The surface covered by the binder was largely helical, with charged and polar side chains surrounding an exposed tyrosine. It belonged to an ArnR1-like winged helix-turn-helix domain-containing protein from Sulfolobaceae, and the binder was a nanobody. Every structure and every effect on binding described here was computed rather than measured.

Target sequence, possibly one domain of the protein: MLSELKEKILSIINSYNRPVLFKDIKDQLNISTDALKRELNDLIKEGLIKKEKGRYALTEAGKKSLQR

Starting nanobody: QVQLQESGGGLVAAGGSLRLSCAASGNTDNIPIMGWYRQAPGKERELVASIFNNGFTNYADSVKGRFTISRDNAKNTVYLAMASLKPEDTAVYYCAAVVAGPPDEDEDDGGGRYYWGQGTQVTVSS

This is the structural model for those sequences.
């Protein structure tokens, strides 16, 4: 069960179809830097995204979470 | 390499409606995201709405339920239907096309590459 904002973030990342920078996500949202950092940290802890070399990408679990 | 042409702005009374259009030309083979941003005097440009090539739509909270974004991929055109307009919606509206940054580039300093229209003024009178 994901919040609307978390689903939005996952969908944004998925739509780029490659690992993306923080800015790539933030530019599609009108939330603060701190708010996005919190959501991304939560998504990492939930195993839905991963961060490598400063870029974010969906895990397999994250991709499945969008399929419902 | 992508040119964007907006149309549909103008002056409208509060409570009124407008429909913005933006046609993309040039190298339009792969534009995963198109959208609308707006900038009022003295403020930063902010996202209004975006639409992805897979149909996902994303709206700023301030316009949710009043604005509708749609996209015709065959024409590479994005539309913004604006209803129940408020004076707070007064701004220059910019069409944007966002393309993912170069693949396989290592620690490049850019994310998605943005292409912008020249903007169209929307003025909502009280």
């Amino acid at each position: 069960m994901l919040s609307e904002l978390k689903e939005k973030i996952l969908s944004i990342i998925n739509s780029y179809n490659r690992p993306v920078l923080f800015k790539d996500i933030k530019d599609q949202l009108n939330i603060s830097t701190d708010a996005l950092k919190r959501e991304l940290n939560d998504l990492i802890k939930e195993g839905l995204i991963k961060k490598e070399k400063g870029r974010y990408a969906l895990t397999e679990a994250g991709k499945k979470s969008l399929q419902r | 390499q992508v040119q964007l042409q907006e149309s549909g702005g103008g002056l409208v009374a509060a409570g009124g409606s407008l429909r913005l259009s933006c046609a993309a030309s040039g190298n339009t083979d792969n534009i995963p995201i198109m959208g609308w941003y707006r900038q009022a005097p003295g403020k930063e440009r902010e996202l209004v709405a975006s639409i992805f090539n897979n149909g996902f739509t994303n709206y700023a909270d301030s316009v949710k339920g009043r604005f509708t974004i749609s996209r015709d991929n065959a024409k590479n055109t994005v539309y913004l239907a604006m209803a129940s307009l408020k004076p707070e919606d007064t701004a220059v509206y910019y069409c944007a096309a966002v393309v993912a940054g170069p693949p396989d580039e290592d620690e490049d300093d850019g994310g998605g590459r943005y292409y912008w229209g020249q903007g169209t003024q929307v003025t909502v009178s009280s």

Numbering runs sequentially along each chain and follows no antibody scheme. At the start, the binder's CDR2 lay against target K8, S11, I12 and S15, while I33 in CDR1 rested on target Y16 and Q28. CDR3 reached target R18, D24, D27 and Q28, and the framework met target E4, D27, Q28 and N30. Each step applied one or more swaps to the reference, meaning the best design up to that point.

## Step 1: V98K

V98K likely made the nanobody a much tighter binder than the starting design. The valine, in CDR3, had only grazed target Y16 and Q28. Lysine packed against Y16 and formed a salt bridge with target D24, so its long stem and charged tip each seemed to find a suitable partner.

Elsewhere, binder F52 gained packing on target Y16, and binder N54 and F56 on target S15. Binder K64 no longer sat near the like charge of target K8. These gains apparently outweighed the loss of binder I33's packing on target Q28 and binder G112's backbone hydrogen bond to target D24. The variant became the reference.

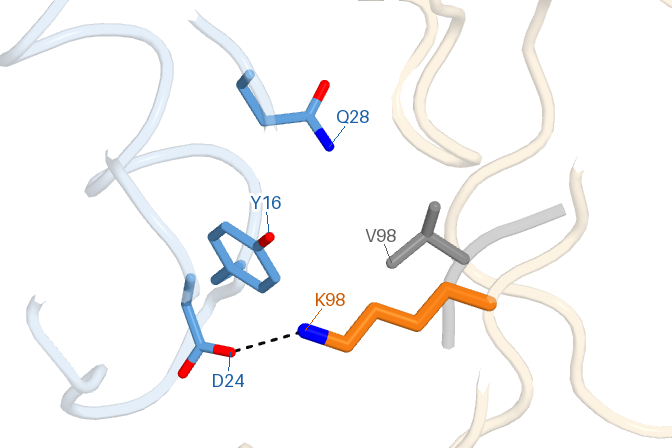
V98K beside target Y16, D24 and Q28, with the old side chain gray, the new one orange and target residues blue. Each close-up shows one of several predicted models, with close polar atoms joined by dashes; some don't hold up in repeat predictions, and the text doesn't count them.

## Step 2: I33P

Under I33P, predicted affinity held steady. Proline packed on target Y16 as isoleucine had, suggesting that either nonpolar side chain could cover the ring from this CDR1 position. The reference kept isoleucine.

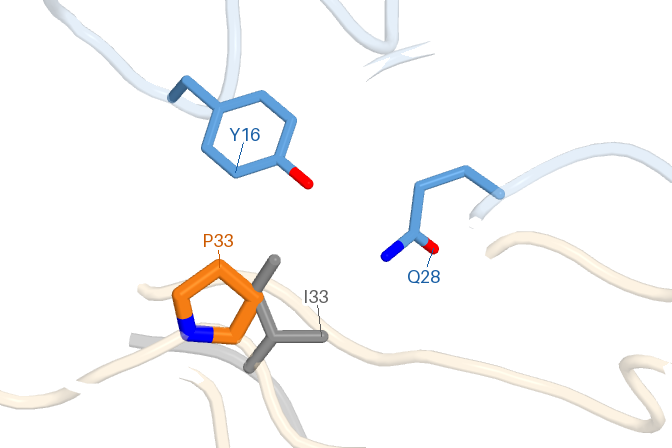
I33P with target Y16 and Q28.

## Step 3: F52T+G110H

Against the reference, F52T+G110H was predicted to be far weaker. F52 in CDR2 had packed on target S15, Y16 and Q28, whereas G110 in CDR3 had only brushed target L21 and D24. The variant could not be placed reliably, so its contacts were unknown. Losing the large ring was a plausible cause, but the histidine could also have contributed. Both swaps were dropped.

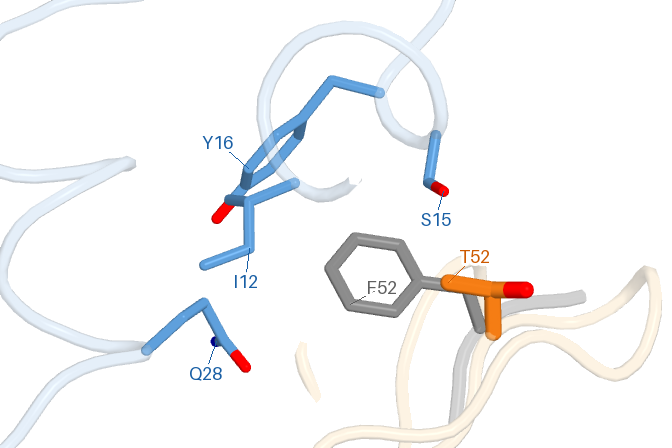
F52T laid onto the earlier design's pose, with target I12, S15, Y16 and Q28.

## Step 4: N58R

N58R likely made the nanobody a much looser binder than the reference. The CDR2 asparagine had hydrogen-bonded to the backbone of target Q28, and with arginine no dependable binding arrangement emerged. Arginine may have been too long to keep that bond, and its charge may have been repelled by nearby target K8. Asparagine stayed.

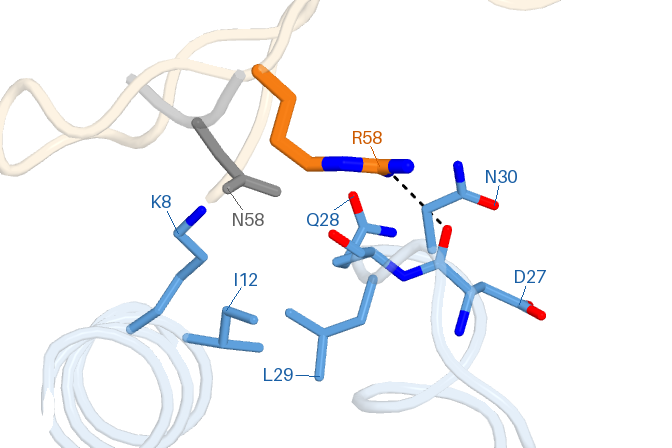
N58R with target K8, I12, D27, Q28, L29 and N30.

## Step 5: E107A+D108L

Under E107A+D108L, computed affinity was essentially unchanged. Both CDR3 acids had formed salt bridges with target R55, and E107 had also packed against it. Neither replacement kept a lasting contact. The bridges therefore seemed to be worth little, as is common for charge pairs exposed to water. The swaps were not kept.

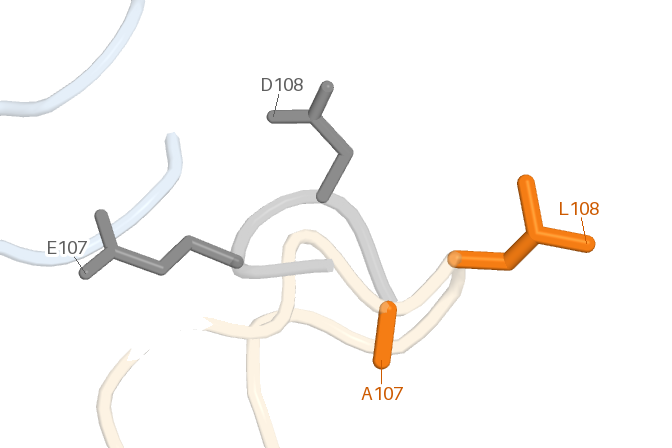
E107A+D108L, with the old binder laid onto the new pose and no target residue close enough to draw.

## Step 6: E107D

E107D and the reference were predicted to be equivalent. The shorter acid gave up the packing and salt bridge with target R55 and merely skimmed it. This again suggested that little depended on that pairing, and glutamate remained.

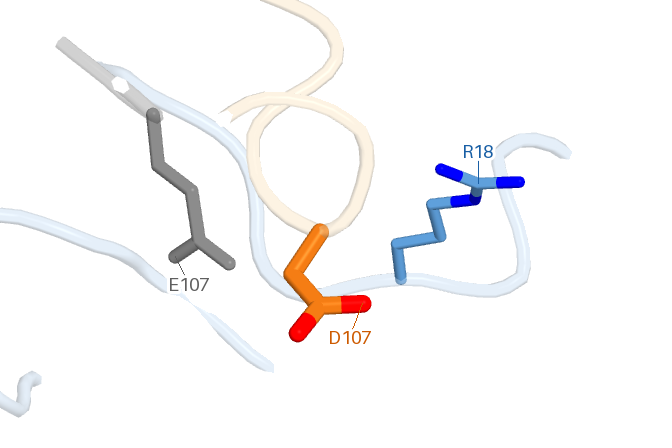
E107D near target R18, with the old binder laid onto the new pose.

## Step 7: M34V+D109Y

M34V+D109Y likely made the nanobody a tighter binder than the reference. Position 34 in CDR1 had no stable target contact before or after. In CDR3, D109 had also had none, while tyrosine lightly touched target R18, P19, V20 and D24. Binder Y114 lost its hydrogen bond to target Q28.

These contacts did not readily explain the gain. Removing an acid from an acidic loop or altering the nanobody's internal packing might have helped, but neither swap could be credited alone. Both entered the reference.

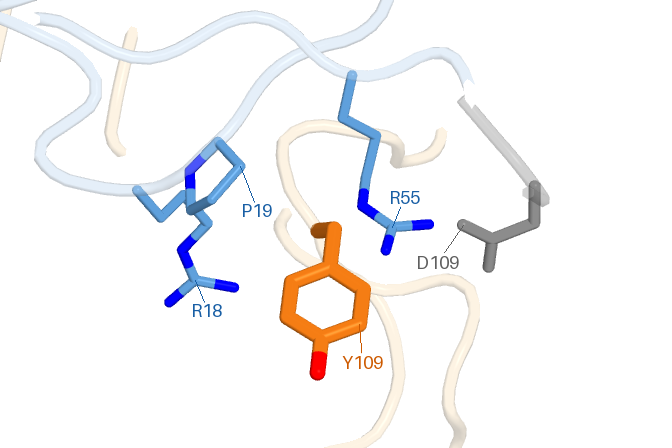
D109Y near target R18, P19 and R55, with the old binder laid onto the new pose.

## Step 8: G111P

Under G111P, modelled affinity stayed level. Proline turned a glancing CDR3 contact with target L21 into real packing. Although a nonpolar ring suits leucine, the added contact brought no evident benefit, and glycine was retained.

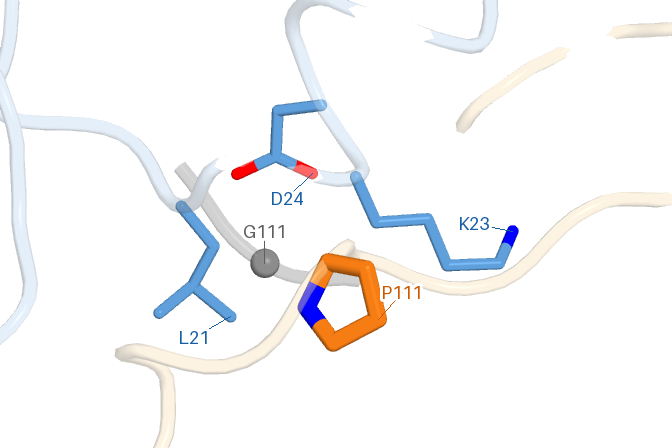
G111P with target L21, K23 and D24.

## Step 9: F52L

Compared with the reference, F52L was predicted to be far weaker. Phenylalanine had lain across target S15, Y16 and Q28, and the leucine variant found no trustworthy pose. This swap came alone, so it showed that changing position 52 was enough to upset the modelled complex. Leucine is still hydrophobic, which suggested that the size and flat shape of the ring mattered. Threonine in step 3 had lacked these too. Phenylalanine stayed.

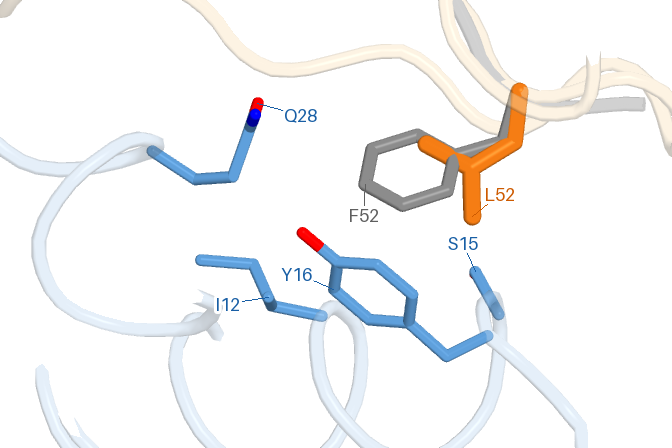
F52L laid onto the earlier design's pose, with target I12, S15, Y16 and Q28.

## Step 10: D108W+Y109R

D108W+Y109R likely left the nanobody a looser binder than the reference. D108 had by then only grazed target R18. Tryptophan packed on target Y16, R18 and V20 and made a backbone hydrogen bond to target R55. At binder position 109, the tyrosine's light contacts gave way to an arginine just touching R55.

The richer contacts did not account for the decline. Fitting the tryptophan might have strained the loop, or the extra positive charge might have been unwelcome near the target's arginines. Neither swap was kept.

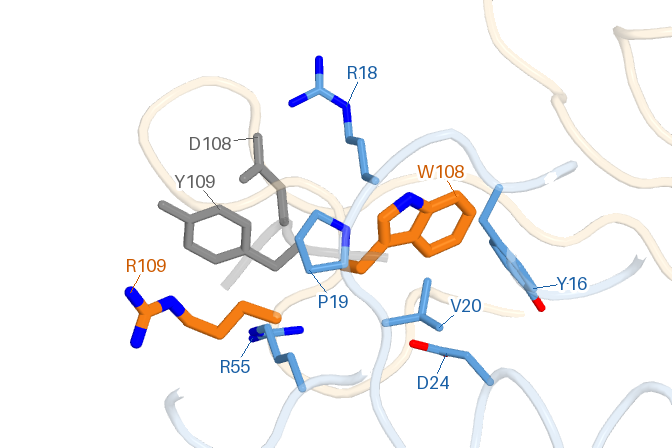
D108W+Y109R with target Y16, R18, P19, V20, D24 and R55.

## Step 11: Y109R

Under Y109R alone, expected affinity held steady. The tyrosine's faint contacts with target R18, P19, V20 and D24 disappeared, and arginine made no persistent ones. The decline in step 10 thus pointed to D108W, alone or in combination with the arginine. The gain in step 7 also seemed not to require a tyrosine, although the reference kept it.

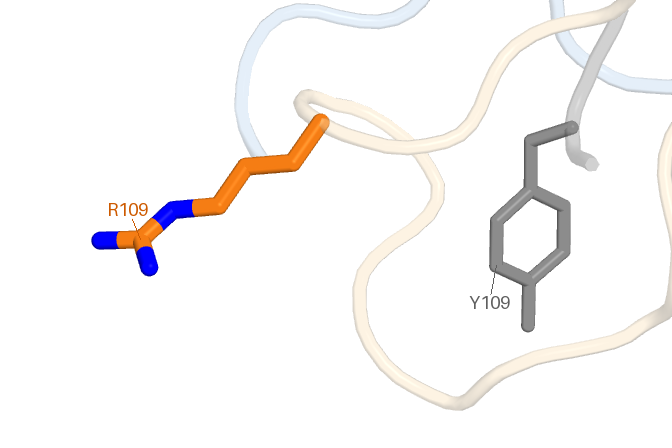
Y109R, with the old binder laid onto the new pose and no target residue near enough to show.

## Step 12: S50N+Y109N

Set against the reference, S50N+Y109N was predicted to be much weaker. S50 in CDR2 had hydrogen-bonded to target Q28, while Y109 had made only light contacts. No reliable pose was found for the variant. Since position 109 had accepted arginine, suspicion fell on S50N, whose larger side chain may have crowded Q28. The pair was never separated, however, and both swaps were discarded.

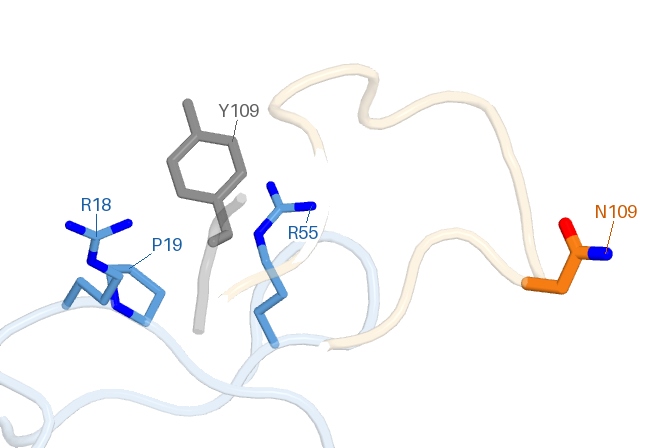
Y109N laid onto the earlier design's pose, with target R18, P19 and R55.

## Step 13: P32E

P32E likely made the nanobody a tighter binder than the reference. The CDR1 proline had made no sustained target contact. Glutamate packed on target Y16 and formed a salt bridge with target R18, and neighboring binder I33 regained its packing on target Q28. A salt bridge between binder D61 and target K8 was lost.

As in step 1, the benefit plausibly came from a side chain that both leaned on Y16 and reached an opposite charge. This variant became the reference.

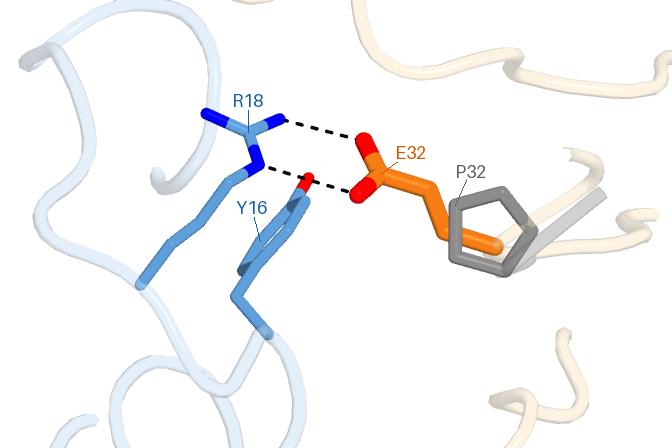
P32E with target Y16 and R18.

## Step 14: G111F+Y114L

Under G111F+Y114L, predicted affinity hardly moved. In CDR3, G111 had brushed target R18, L21 and D24, and phenylalanine brushed only R18. Y114 had packed on and hydrogen-bonded to target D27, whereas leucine just grazed target K23 and D27. Binder K98 gained a salt bridge with D27, which may have offset the loss. The reference was unchanged.

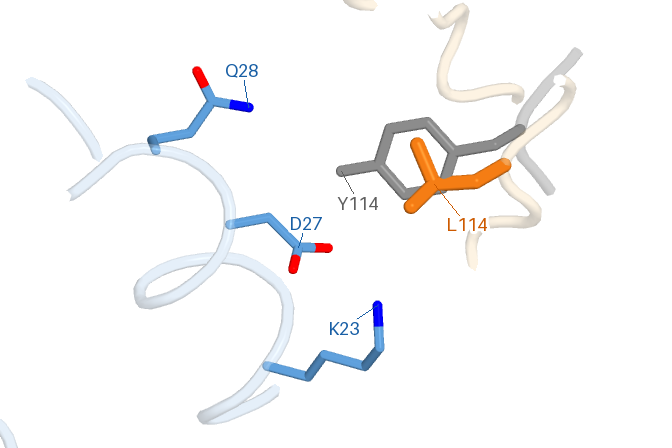
Y114L with target K23, D27 and Q28.

## Step 15: D29S

D29S was computed to be on a par with the reference. Neither side chain at this CDR1 position engaged the target consistently, so removing the charge presumably had little to disturb. Aspartate remained.

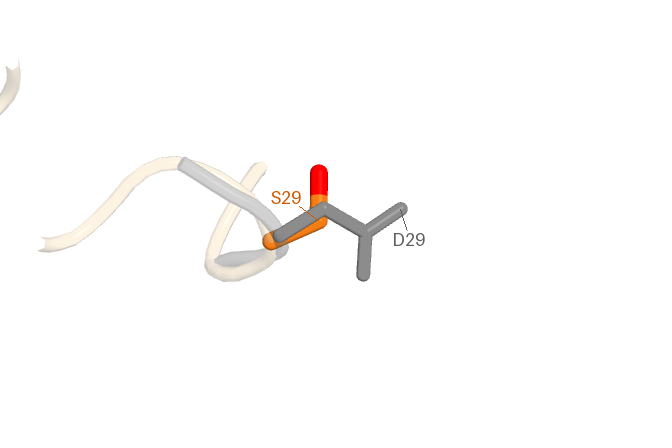
D29S, with no target residue close enough to draw.

## Step 16: D104E

D104E likely made the nanobody neither tighter nor looser than the reference. This CDR3 swap lengthened the side chain and preserved its charge, but neither acid held a target contact. It was not carried forward.

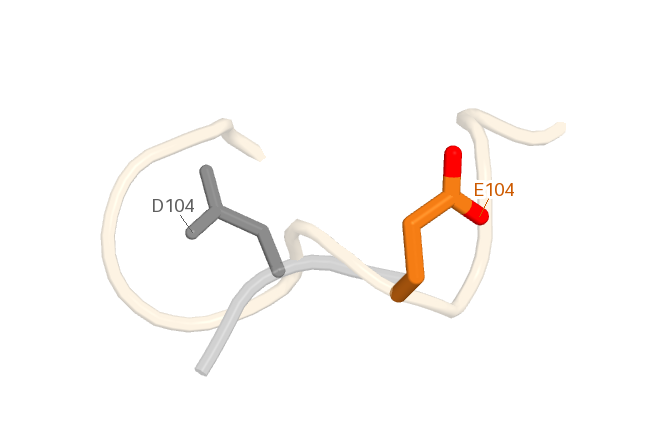
D104E, with the old binder laid onto the new pose and no target residue within drawing range.

## Step 17: G110A

Under G110A, modelled affinity stayed about the same. Glycine had skimmed target L21, and alanine instead skimmed target R18 and R55. Exchanging one marginal CDR3 contact for another apparently mattered little, and glycine was kept.

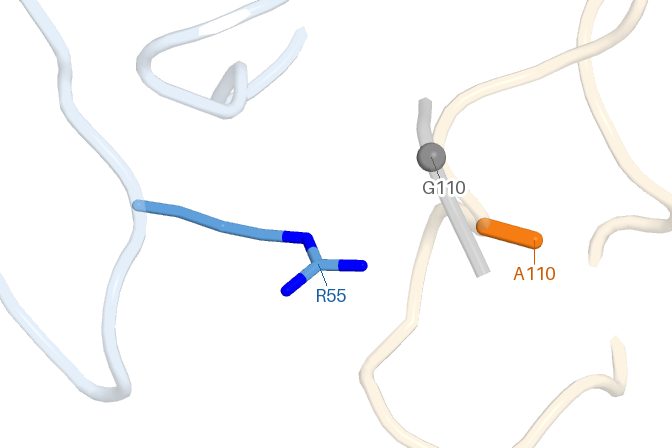
G110A near target R55, with the old binder laid onto the new pose.

## The resulting design

The best design overall came from step 13 and carried P32E+M34V+V98K+D109Y. It was predicted to bind far more strongly than the starting nanobody, and its interface was modelled with confidence.

Final sequence: QVQLQESGGGLVAAGGSLRLSCAASGNTDNIEIVGWYRQAPGKERELVASIFNNGFTNYADSVKGRFTISRDNAKNTVYLAMASLKPEDTAVYYCAAKVAGPPDEDEDYGGGRYYWGQGTQVTVSS

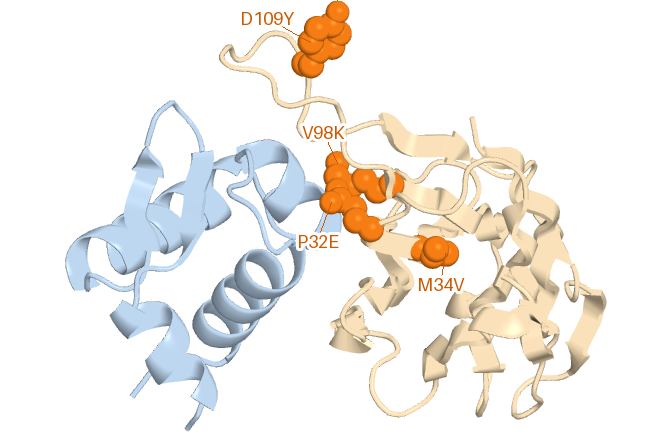
The whole final complex, with the target pale blue, the binder pale orange and side chains that differ from the start as orange spheres.

## What this target wants from a binder

The predictions favored close packing around target Y16, flanked by complementary charges. Binder K98 paired with target D24 and binder E32 with target R18, and both lay against the tyrosine. Binder F52 supplied an aromatic ring, while binder position 33 accepted either isoleucine or proline.

They also favored keeping compact polar side chains at target Q28, namely binder N58 and, less certainly, S50. Around this center, binder N54 and F56 covered target S15, and binder Y37, L47, Y59 and K64 met target D27, N30, K8 and E4, respectively. None of these supporting positions was varied. M34V+D109Y helped as a pair, for reasons that remained unclear.

The predictions argued against shrinking binder F52, placing arginine at position 58 and, more tentatively, enlarging S50 or putting tryptophan at 108. Salt bridges to target R55 and extra packing on target L21 offered little. The favored contacts lay on and immediately around target Y16 and Q28.